User: The target is a NUDIX domain-containing protein from Bacillales.

Target sequence: MFIVNVEGAIYKNEKWLLIRRSEKEEHAGGTLSLVGGKVDYEGTSSDILERTLIREIYEEVGIEVSNLRYVNSSSFVTDLGLHVVDIVFLCDHKSGEAYAKSPDEVDSFLDVNSRNIK

Starting binder: MRLYSERYSKMSLLSAMAIYLAKKFGLSLDTISDYLNRIMDDEDLFKRASDLAEKLFYEYIESGEDDEISDENAKKFYKFMKKLAEERAEKLR

All structures and mutation effects discussed here are computed predictions, not measurements.

Would swapping the starting binder for the L3I, R7V, S12F mutant improve our hit?

Model: No, a setback is predicted. Binder I3 and V7 both touch target F76. F12 gains nonpolar contacts but gives up serine's hydrogen bond to target E7, and nearby bonds to target N5 and L32 disappear. Disrupting this polar cluster may be the cost.

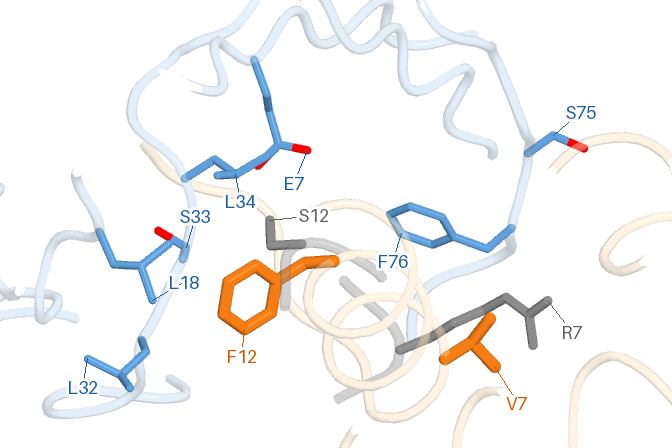
S12F and R7V near target E7, L32, S33 and F76, with old side chains gray, new ones orange and target residues blue. Throughout, dashed lines are the polar contacts of just the one model drawn; a bond that most other predictions lack is treated as absent in the text.

User: Would R2S with L14F likely compromise the binder's hold?

Model: Unlikely; the hold is predicted to tighten, making this the best design so far. R2S removes a positive charge near target R21, plausibly easing repulsion. Binder position 14 has no consistent target contact either way, though an indirect contribution remains possible.

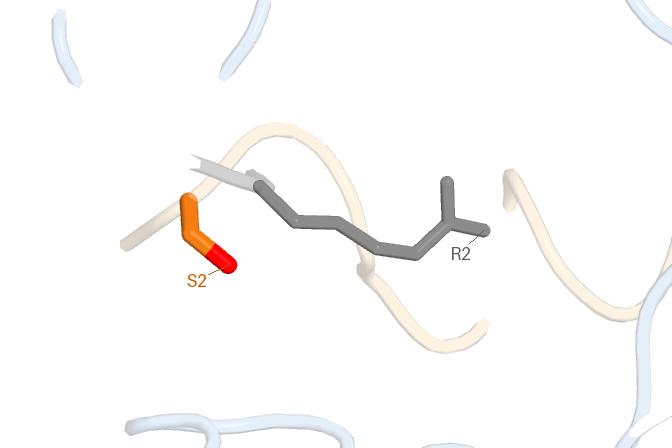
R2S, with the old binder overlaid on the new pose and no target residue close enough to draw.

User: Do L13D and L36Y reduce predicted binding?

Model: Yes, sharply, and the mutant cannot be placed reliably. Binder L13 previously rests against target L18, and binder L36 against target N72. Burying aspartate beside leucine could be costly, as could fitting a bulky tyrosine, but their effects cannot be separated.

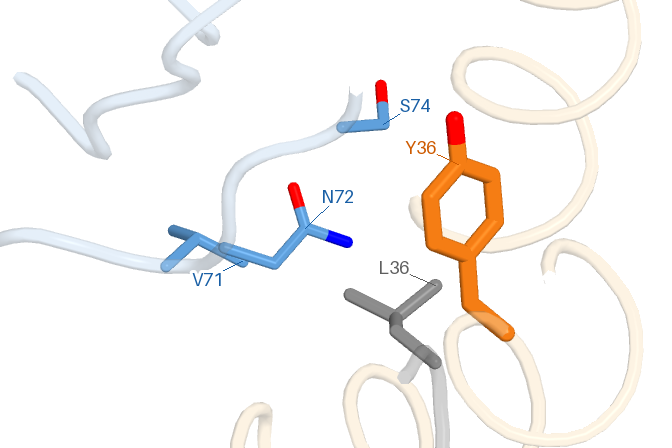
L36Y near target V71, N72 and S74.

User: Would trading the best design so far for the S15A, Y58F mutant improve our hit?

Model: No, it is predicted to be worse. Binder A15 meets target V88, which serine only grazes, and binder F58 keeps tyrosine's contact with target L32. Both mutations remove a hydroxyl, but the contacts don't explain the decline.

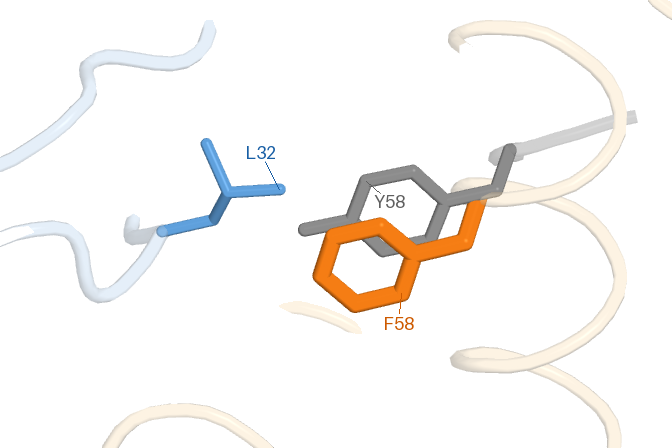
Y58F beside target L32.

User: Would L3E, I19P and Y20F likely weaken the hold?

Model: Yes, severely, by prediction. Binder E3 loses leucine's contacts with target N5 and K38, while F20 stays against target W16. P19 trades target A9 for L90. Proline may distort the first helix, though it isn't tested alone.

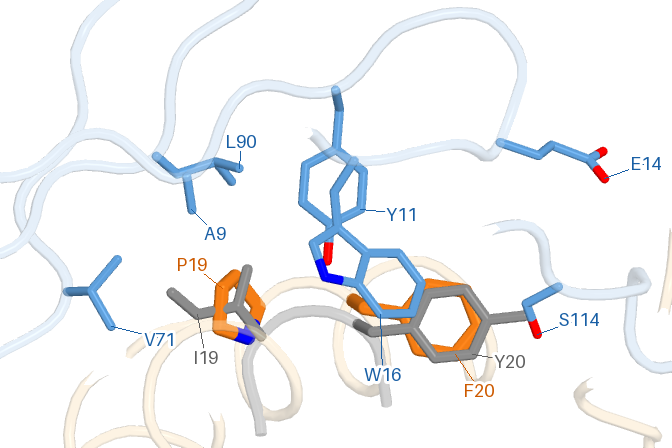
I19P and Y20F near target A9, Y11, W16, V71 and L90.

User: Do S5A and F57L reduce predicted binding?

Model: No, predicted binding holds about level, and neither is kept. Binder A5 sits closer to target A28. L57 preserves phenylalanine's contacts with target W16 and L18 and adds V112, suggesting this hydrophobic patch doesn't require a ring.

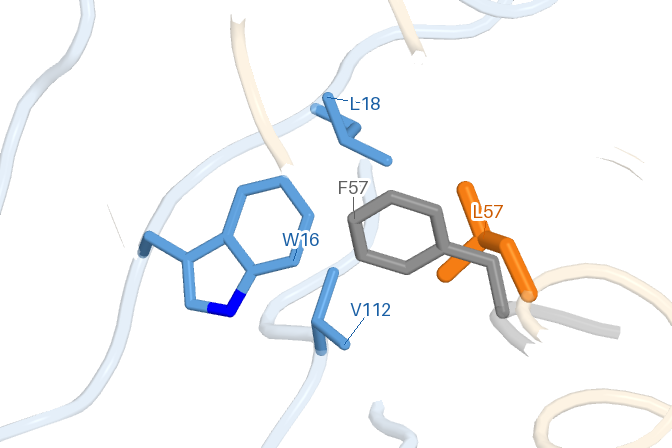
F57L beside target W16, L18 and V112.

User: Would switching to the S15Y, F57L mutant improve our hit?

Model: Yes, an improvement is predicted, and it becomes the best design so far. Where serine only brushes the target, binder Y15 lies against target V88 and hydrogen-bonds to N72 and S74. Binder L57 now merely skims target W16 and V112. Since F57L changes little when paired with S5A, tyrosine's reach and hydroxyl probably supply the gain.

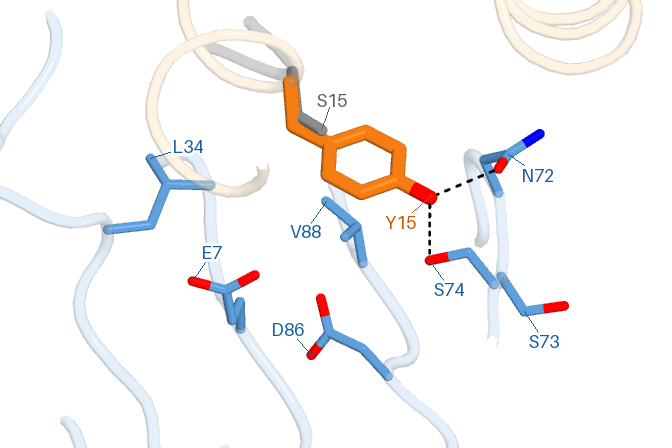
S15Y near target N72, S74 and V88.

User: Would M1R with S9I likely compromise the hold?

Model: Yes, a looser hold is expected. Binder position 1 exchanges target I3 and L82 for L80. Binder I9 touches target A28 but loses serine's contact with T31 and hydrogen bond to the L32 backbone. Isoleucine lacks a hydroxyl, which may account for part of the loss.

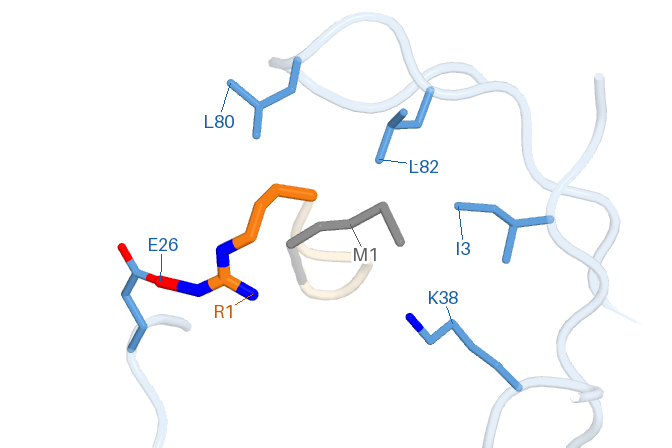
M1R near target I3, L80 and L82.

User: Do Y4M, Y20I and N37S reduce predicted binding?

Model: No, they increase it in the prediction, giving a new best design so far. Binder position 4 leaves target R21 and E25 for H27, F76 and T78. Binder I20 keeps target W16 and adds V112, while S37 retains the hydrogen bond to target N72. The pose shifts, and binder K24 engages target R115 and I117. Better nonpolar fit may help, but the credit belongs to the set.

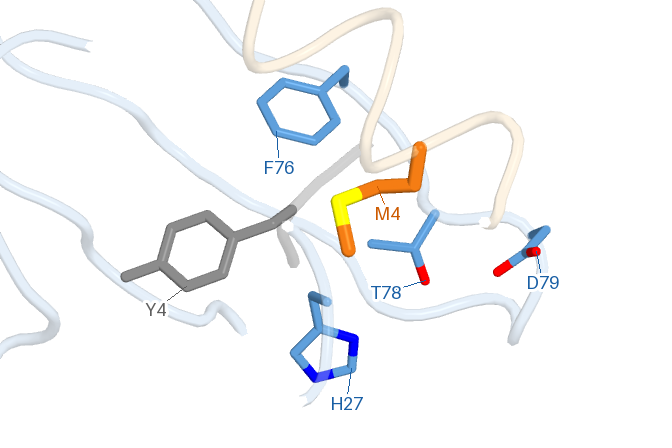
Y4M near target H27, F76 and T78, with the old binder overlaid on the new pose.

User: Would adopting the Y8G, K23E, S33N mutant improve our hit?

Model: No, a large setback is predicted. Binder G8 loses tyrosine's hydrogen bonds to target N5 and E7, and glycine may also loosen the helix. Binder E23 loses target Y11, while N33 still bonds to target N72 but no longer to the V71 backbone. Any of these could contribute.

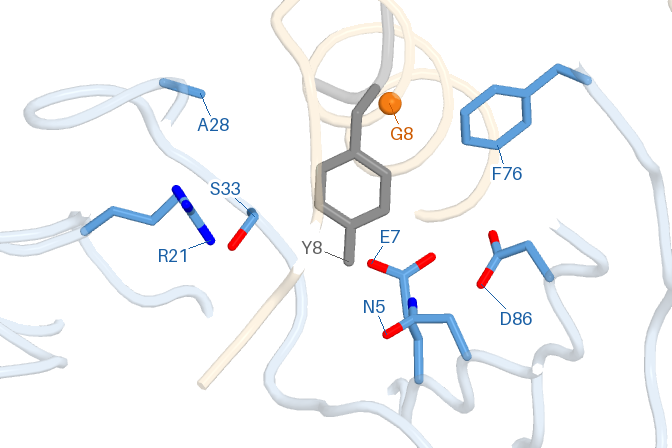
Y8G near target N5, E7, A28 and F76.

User: Would M4K with K24N likely weaken the hold?

Model: Yes, greatly, according to the prediction. Binder K4 abandons methionine's contacts with target H27, F76 and T78. Binder N24 touches target S114 and I117 but loses the bonds to the R115 and I117 backbones. Removing lysine's charge near R115 apparently cannot offset losses at both sites.

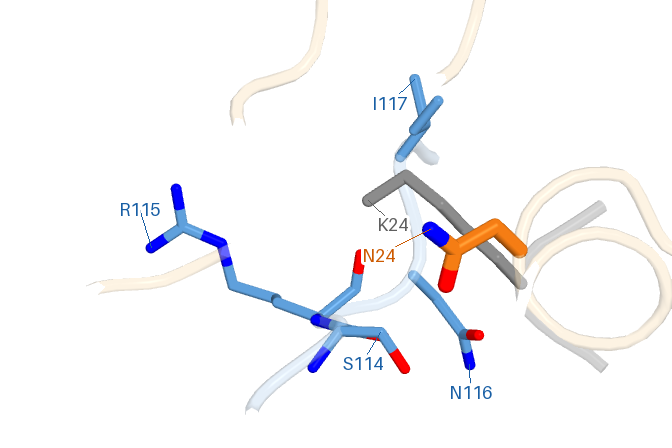
K24N beside target S114, R115 and I117.

User: Do F25L and I61S reduce predicted binding?

Model: No, it is predicted to stay about the same, and neither is kept. Binder L25 only grazes target I117, which phenylalanine rests against, while S61 still touches target L110. Binder Y58 gains a bond to the target's L32 backbone, perhaps compensating for the smaller side chains.

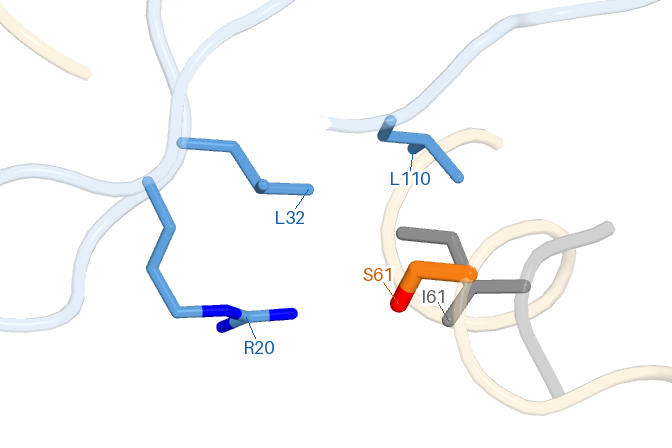
I61S near target L32 and L110.

User: Would replacing the best design so far with the I20K, I69V mutant improve our hit?

Model: No, it is predicted to be far worse. Binder K20 keeps target W16 and bonds to N113 but loses V112. Binder V69 loses both V112 and a backbone bond to N113, and binder K24 detaches from the target's tail. A charge beside hydrophobic residues and a shorter loop side chain may both unsettle this region.

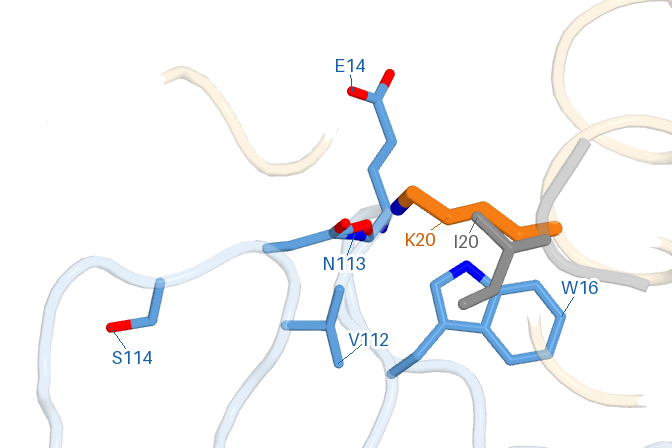
I20K near target W16, V112 and N113.

User: Would I20M with F25Y likely compromise the hold?

Model: Yes, a weaker hold is predicted. Binder M20 keeps target W16 and V112 and adds S114, but Y25 loses target I117. Binder Y60, E65 and D67 also lose bonds to target N113, suggesting a poorer fit along the tail.

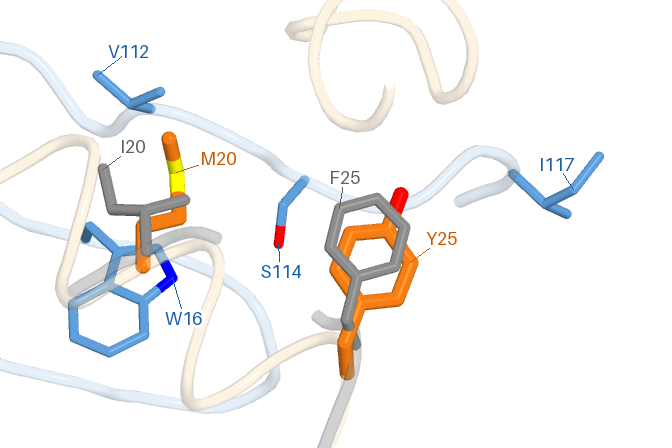
I20M and F25Y near target W16, V112, S114 and I117.

User: Do M1G, F25Y and Y60V reduce predicted binding?

Model: No, predicted binding barely changes, so the best design so far stays. Binder G1 loses target G29, and V60 loses tyrosine's contacts with target D111, V112 and N113. New contacts with target L32 may compensate. Binder Y25 keeps target I117 here, hinting that I20M drives the previous decline and that lost N113 bonds alone don't explain it.

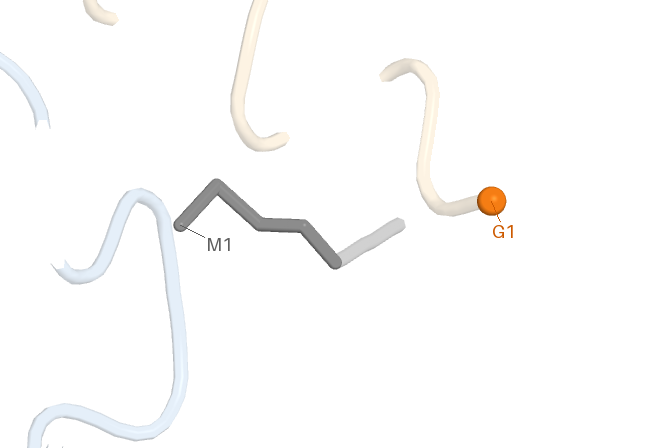
M1G, with the old binder overlaid on the new pose and no target residue close enough to draw.

User: Would moving to the A16V, I61L mutant improve our hit?

Model: No, a setback is predicted. Binder V16 adds target L18 to alanine's L34 contact, and L61 stays against target L110, but bonds to target D111 and N113 are lost. Since position 61 seems to tolerate serine, crowding by valine, which also suits helices less than alanine, is a tentative explanation.

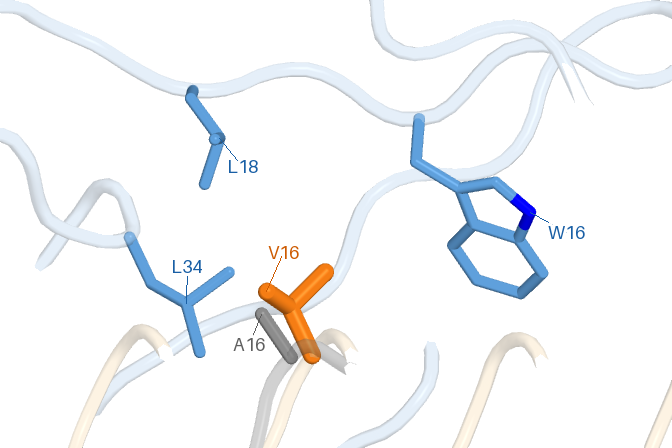
A16V near target W16, L18 and L34.

User: Which design comes out best, and what does this target want?

Model: The best carries R2S, Y4M, L14F, S15Y, Y20I, N37S and F57L. Its predicted interface is confident and far better than the starting one.

Final binder: MSLMSERYSKMSLFYAMAIILAKKFGLSLDTISDYLSRIMDDEDLFKRASDLAEKLLYEYIESGEDDEISDENAKKFYKFMKKLAEERAEKLR

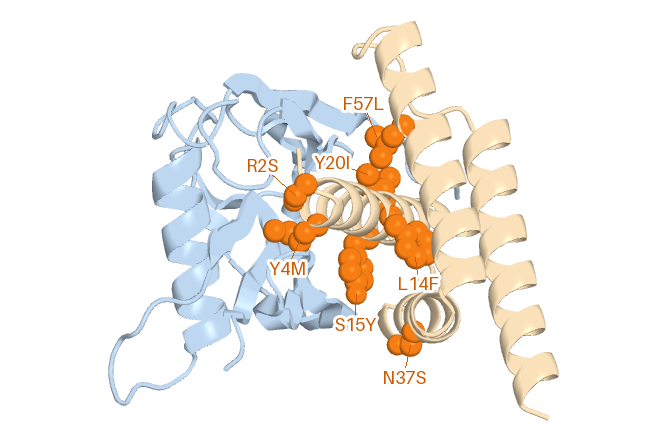
The final complex, with the target pale blue, the binder pale orange and side chains that differ from the start as orange spheres.

The predictions favor a first helix combining polar anchors with close nonpolar fit, though most evidence comes from grouped mutations. Binder Y8, S9 and S12 offer hydroxyls to target N5, E7 and the backbone around L32. Binder Y15 reaches target N72 and S74 while covering V88. Nonpolar binder residues fill the rest: M4 by target F76, L13 by L32, a small A16 by L34, and I19 and I20 by W16.

On the flanks, the predictions favor small polar binder residues at 33 and 37 beside target N72, and binder K24 and I69 along the target's tail. Binder positions 25, 57, 60 and 61 appear more forgiving.

They disfavor charges at binder positions 4, 13 and 20, proline or glycine within the first helix, removal of the anchoring hydroxyls, and possibly a positive charge facing target R21.